The target is a DUF547 domain-containing protein from Lewinellaceae: MEVEEALEIPPASPSHQPWNTLLQRYVDDAGNVDYAGFKSSESELDAYLATLQETAPKGTWGRRASLAYWINAYNAFTIKRILRDYPVASITDLDGGDPWKVKWIEIEGETYSLNNIEHDIIRPRFKDARIHFAVNCAAKSCPPLPNKAFMAANVESLLTERTRAFVRNPAYNTIGDEVAVSKIFDWYGEDFGDLRTYLNKYLPTPIPADVEIGFRDYDWALNKQ

The starting design is a 93-residue minibinder: VDVPELLAMSEADRKFFGMAERLVAKIEAGIPIEDDLPSSHTMHNILSLLRSARRKTRRRIRESRRTGSSVGSPADNEAALRIVERLLRHLEQ

This is the structural model for those sequences.
Amino acid sequence: MEVEEALEIPPASPSHQPWNTLLQRYVDDAGNVDYAGFKSSESELDAYLATLQETAPKGTWGRRASLAYWINAYNAFTIKRILRDYPVASITDLDGGDPWKVKWIEIEGETYSLNNIEHDIIRPRFKDARIHFAVNCAAKSCPPLPNKAFMAANVESLLTERTRAFVRNPAYNTIGDEVAVSKIFDWYGEDFGDLRTYLNKYLPTPIPADVEIGFRDYDWALNKQ
Amino acid sequence: VDVPELLAMSEADRKFFGMAERLVAKIEAGIPIEDDLPSSHTMHNILSLLRSARRKTRRRIRESRRTGSSVGSPADNEAALRIVERLLRHLEQ
Repeated sequence: MEVEEALEIPPASPSHQPWNTLLQRYVDDAGNVDYAGFKSSESELDAYLATLQETAPKGTWGRRASLAYWINAYNAFTIKRILRDYPVASITDLDGGDPWKVKWIEIEGETYSLNNIEHDIIRPRFKDARIHFAVNCAAKSCPPLPNKAFMAANVESLLTERTRAFVRNPAYNTIGDEVAVSKIFDWYGEDFGDLRTYLNKYLPTPIPADVEIGFRDYDWALNKQ
Repeated sequence: VDVPELLAMSEADRKFFGMAERLVAKIEAGIPIEDDLPSSHTMHNILSLLRSARRKTRRRIRESRRTGSSVGSPADNEAALRIVERLLRHLEQ
């Protein structure tokens, strides 16, 4: 079997520019979402989602294009899930409090849940703790949704930028004489290794070894403007 | 004791606590739970919530023993701790 002939017309990665346009239009610099505005452009969102649903990542795309696809898919389908029942006060008002369990996302004839995308695809295939600061679950305490789409060309730098910005953000992490960080670091603690070492990689002043790291309460209210 | 009320849980956290209680009740009754398992996303939330509740009730009990004063009665905090520890014993396995 010839490599070139086996790949004669592989599907190209869908364009994420329509998603980038929607994010720039409806997501502010703090990551809060104008859901009413998004609802008014739901046909544009549906058109973008259809391109994702038609073509899943292929081996010919490489890691960066595949990772960008799955991060954008998670975030776009999360927005879509909110819009289906908007207005809502919280994503936890949906599907008995576990909308991540429900399989409703059709991609190339396979049906996924949001949980499948994050925990069966993104986490195990890419093994990159930075994704926790890129996927957004529509809650105020969730790492902010970027107003820029992930692209093959930007995914590495954007993941690093989102991680550094989140760790340093006092709205989410209290770093001082007492330390209380986002529950994301508790939930996915196995992905960060030694948490003090991980955080200190990004902090301008390291957390001293004798300061205990606690966790803040998590606000599930919708991340709306 | 009503643990969510004692610990002033948010509406969302009350839902997660309720999921934990129902799941453990089925486990203890020997009822199959495979179709009832929450997503791994939600299980992370549940476990984190229960561990936080355990820390908070333990702190209240220590404060009561040290100062003679606490949020909630000593009996309620002890009962809440027993409930939370029981839930964790089942769900951390």

The site combines aromatic target residues (W100, W187, Y188 and W220) with polar and charged neighbors. The binder's second helix lies against the target's T92, D93, G97 and W220. The loop that follows hydrogen-bonds to the target's D98 and K101, and the third helix runs from the target's N115 across the aromatic rings to D186.

All structures and binding changes here are computed predictions, not measurements. Each variant is made from the baseline, the best design so far, and compared with it.

The first variant carries D13K in the binder's second helix, where D13 only grazes the target's W220. Following this swap, the binder is predicted to bind far less tightly. K13 brushes the target's D217, while binder A12 loses its packing on target T92, and binder S40 and H41 lose hydrogen bonds to target N115. The local contacts do not explain so large a drop, since lysine near aspartate is usually favorable. D13 stays.

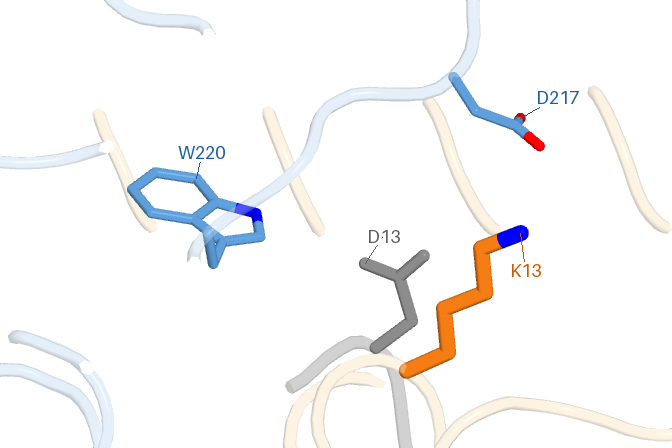
The D13K swap near target D217 and W220, with the old side chain gray, the new one orange and target residues blue. These views use one predicted model apiece and draw its polar contacts as dashes; a bond that most other predictions lack is treated as absent in the text.

The next variant pairs K15Y with L37M. Binder K15 forms a salt bridge with target D93 and a hydrogen bond to the T92 backbone, while the backbone of binder L37 bonds to target K101. This variant is expected to lose much affinity and is dropped. Y15 bonds to the backbone of target G96 and rests against G96 and G97, and M37 keeps only a glancing contact with K101. The lost salt bridge is a plausible cost, but either swap could be responsible.

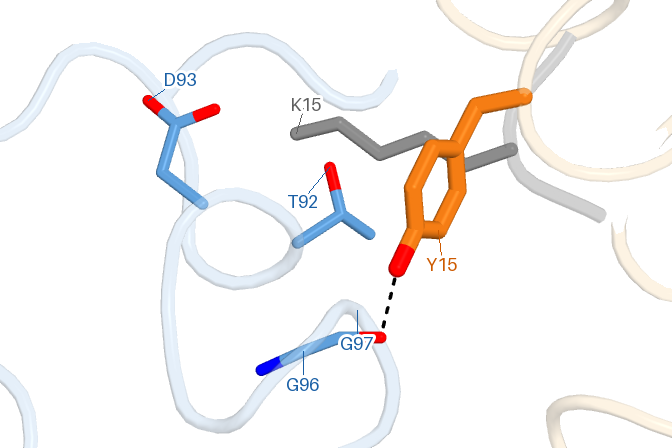
K15Y beside target T92, D93, G96 and G97.

D35E and H41Y come together. The backbone of binder D35 bonds to target K101, and binder H41 rests on target W100 while its backbone bonds to N115. Predicted affinity after these swaps is reduced, so the baseline stands. E35 preserves its backbone bond. Y41 spreads across the target's W100, C137, W187, Y188 and W220, but its backbone bond to N115 disappears, as does a bond from binder S40 to that residue. The larger ring may gain packing at the expense of polar fit, although E35 could also contribute.

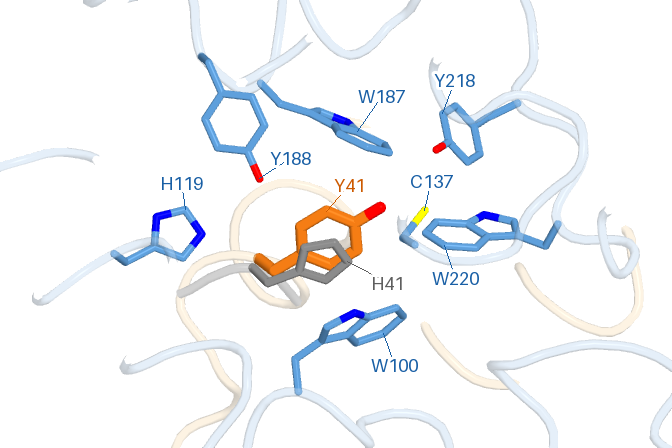
H41Y among target W100, C137, W187, Y188 and W220.

Another variant combines H44R and E92L. H44, in the binder's third helix, lies against target W187 and Y188, whereas E92, in the fourth, has no lasting contact with the target. With both installed, the design is predicted to be a superior binder, and it becomes the baseline. R44 retains the aromatic packing, bonds to the W187 backbone and forms a salt bridge with target E190, despite the like charge of target R123 nearby. Binder R51 also gains a salt bridge with target D186, while L92 stays out of the interface. Arginine seems suited to lying along rings while reaching an acid, but neither swap is tested alone.

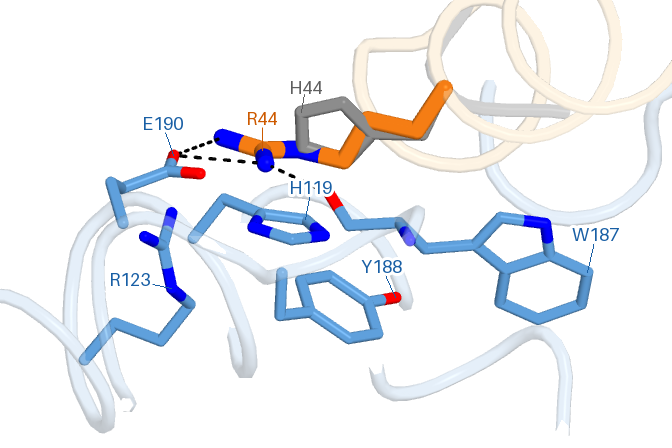
H44R with target R123, W187, Y188 and E190.

L49M and K56E both alter the binder's third helix. L49 skims target K183, and in this baseline K56 forms a salt bridge with target D217. If these swaps go ahead, the baseline is expected to remain the better binder, so neither is kept. Neither new residue holds a contact with the target, and binder F16 and H41 lose packing on target T92 and W220, respectively. Reversing a charge that faces an aspartate may hurt, though its effect cannot be separated from that of L49M.

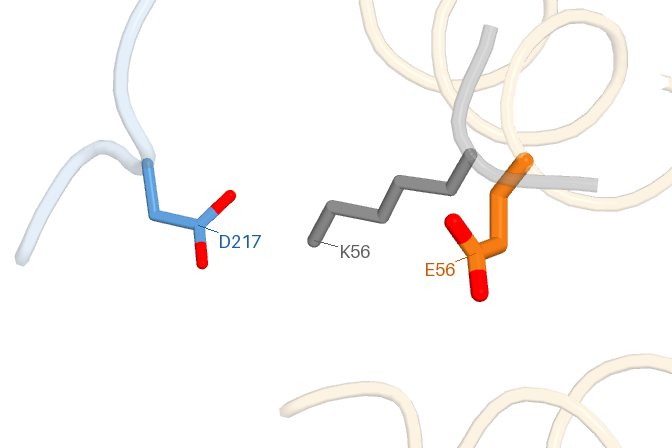
K56E and target D217.

S52W and R59H lie on the same helix. Binder S52 lightly touches target K183 and F215, and binder R59 forms a salt bridge with target E178. Following these swaps, modelled binding is far weaker, and both are discarded. W52 merely grazes target D217, and H59 has no stable partner. The pair apparently gives up a charge interaction and adds bulk that finds little to pack against.

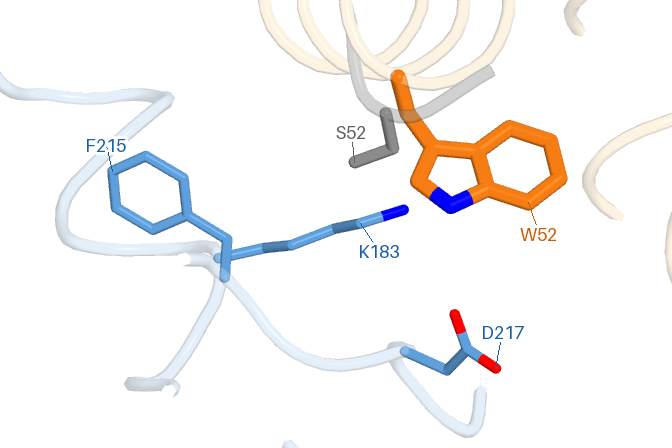
S52W near target K183, F215 and D217.

N45I changes a binder residue that sits against target W187 and W220. The variant is predicted to gain affinity and becomes the baseline. I45 keeps both contacts and also reaches target W100. A branched hydrocarbon probably suits these tryptophans better than a polar amide, which is costly to bury without hydrogen-bond partners. Nearby, binder S40 regains its bond to target N115, and binder H41 trades packing on target W220 for W187.

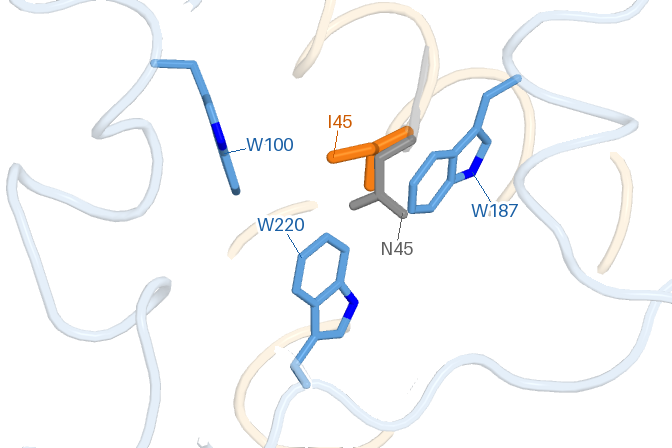
N45I among target W100, W187 and W220.

I45P then replaces that isoleucine, which touches target W100, W187 and W220. Computed affinity is reduced, and I45 is retained. P45 still meets W187 and W220 but no longer reaches W100. Asparagine also lacks that contact, which supports the inference that reaching W100 matters. Proline may additionally strain the helix, because its backbone cannot donate a hydrogen bond.

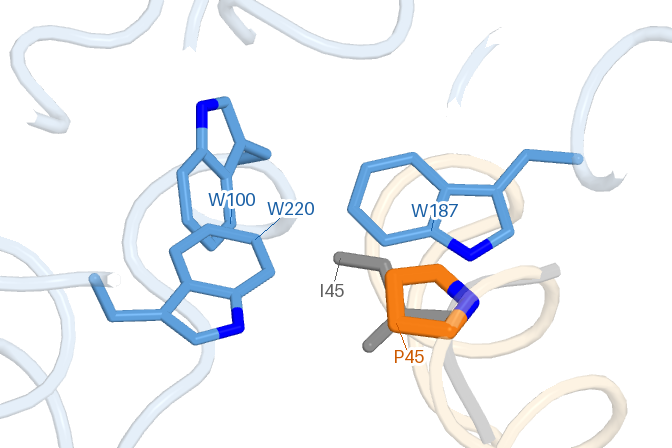
I45P among target W100, W187 and W220.

L37V shortens the binder loop residue whose backbone bonds to target K101. With valine installed, the design is predicted to be a roughly equivalent binder, so the baseline is unchanged. V37 makes the same bond. An interaction through the main chain can presumably survive a modest change of side chain.

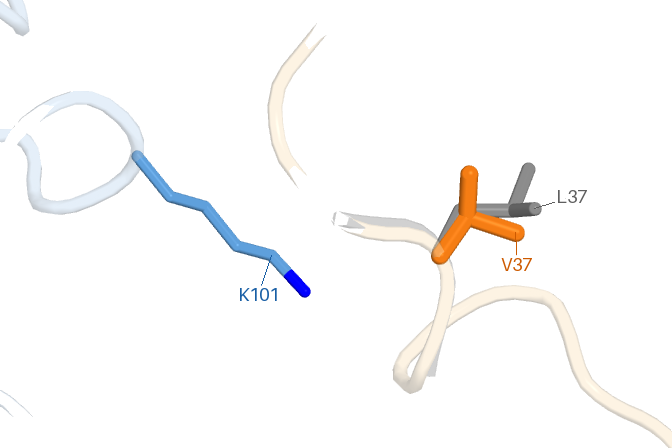
L37V beside target K101.

L37W is tried together with K56F. Binder L37 has its backbone bond to target K101, while binder K56 has no persistent target contact in the present baseline. The variant is expected to associate less readily and is set aside. W37 preserves the bond, F56 finds no partner, and binder S52 loses a hydrogen bond to target K183. Neither ring adds packing against the target, but the contacts do not show which swap causes the decline.

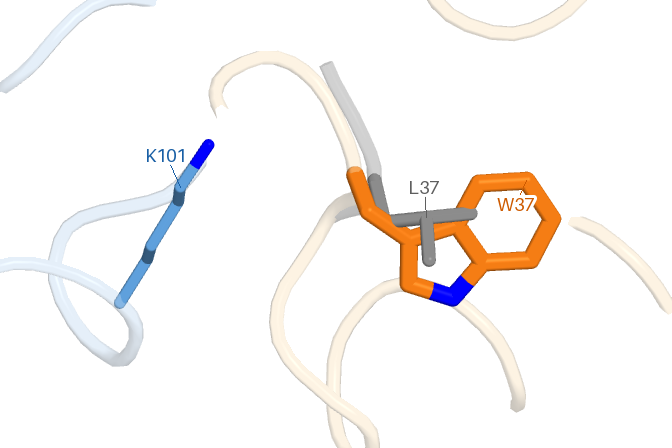
L37W beside target K101.

D13E lengthens the binder aspartate that grazes target W220. In predicted binding, this variant about matches the baseline, which keeps D13. E13 sits near the like charge of target D217, and the bond from binder S52 to target K183 is again lost, here without evident cost. Since glutamate is tolerated and lysine is not, negative charge at this position may matter, perhaps within the binder itself.

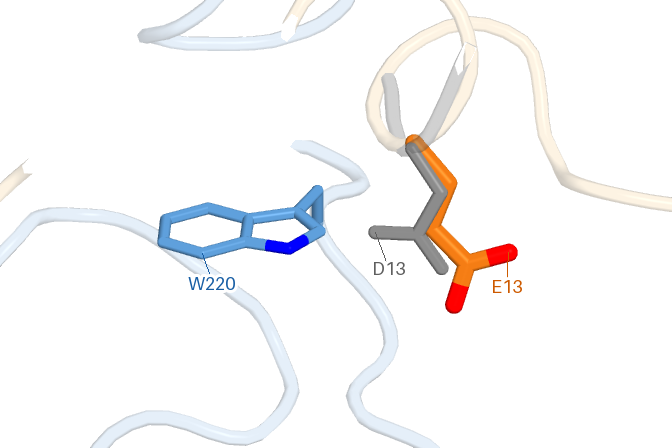
D13E near target W220.

H41V replaces a binder histidine that now lies against target W100, W187 and Y188, bonds to Y188, and holds N115 through its backbone. Following the swap, the binder is predicted to bind about as tightly, and H41 stays. V41 packs against W100 and N115 and keeps the backbone bond. The earlier tyrosine variant loses that bond, so seating the backbone may matter more here than covering many rings.

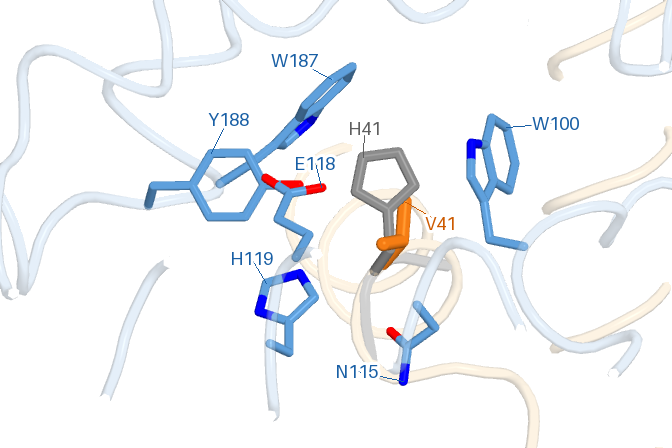
H41V with target W100, N115, W187 and Y188.

K15R is paired with E85R. Binder K15 engages target D93 and the T92 backbone, while E85, in the binder's fourth helix, makes no regular target contact. The variant is expected to keep about the baseline's affinity and is not carried forward. R15 reproduces both the salt bridge and the hydrogen bond, and R85 remains unengaged. Either long, positive side chain appears able to serve at position 15.

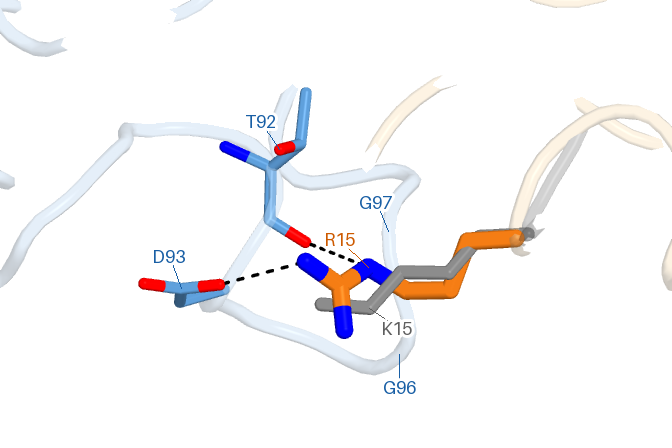
K15R beside target T92, D93, G96 and G97.

A8G removes a methyl group from a binder loop residue outside the interface. Predicted affinity is essentially unchanged, and A8 remains. G8 likewise makes no lasting contact, which probably explains the indifference.

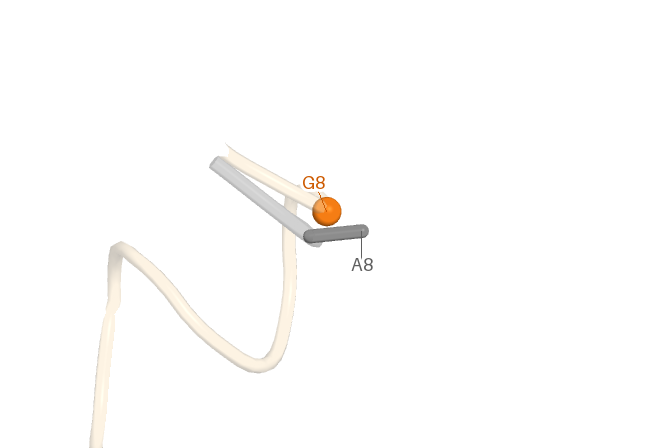
A8G, with no target residue close enough to be drawn.

S52A removes the hydroxyl from a binder serine that hydrogen-bonds to target K183. With alanine installed, the design is modelled as an about equivalent binder, and the baseline holds. A52 only brushes K183. The bond seems to contribute little, in agreement with its harmless loss in the D13E variant.

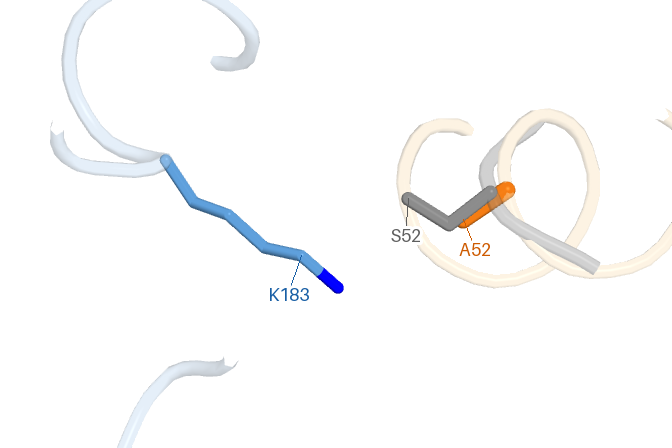
S52A beside target K183.

The best design overall carries H44R, N45I and E92L. It is predicted to bind far better than the starting design, with a confidently modelled interface.

Its sequence is: VDVPELLAMSEADRKFFGMAERLVAKIEAGIPIEDDLPSSHTMRIILSLLRSARRKTRRRIRESRRTGSSVGSPADNEAALRIVERLLRHLLQ

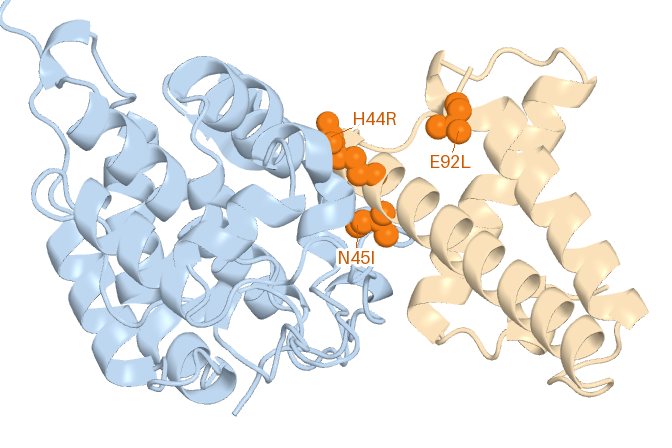
The whole final complex, with the target pale blue, the binder pale orange and the side chains changed by H44R, N45I and E92L as orange spheres.

Against this target, the predictions favor a binder helix that covers the aromatic patch and pairs with the acids beside it. The clearest preference is at binder position 45, where hydrophobic isoleucine reaches target W100, W187 and W220. Arginine at 44 appears to suit target W187, Y188 and E190, although its benefit is seen only alongside E92L, and binder R51 pairs with target D186. Position 15 accepts lysine or arginine opposite target D93, and position 13 does best as an acid. Positions 37 and 41 both tolerate valine, with their backbone bonds to target K101 and N115 intact. Binder A12, F16, M19, S39, S40, T42 and S48 supply further packing and hydrogen bonds, but their preferences are untested.

The predictions argue against lysine at 13 and against proline or asparagine at 45. More tentatively, because the evidence comes from paired swaps, they disfavor giving up salt bridges to the target's acids or placing large aromatic side chains at binder positions 15, 37, 41, 52 and 56.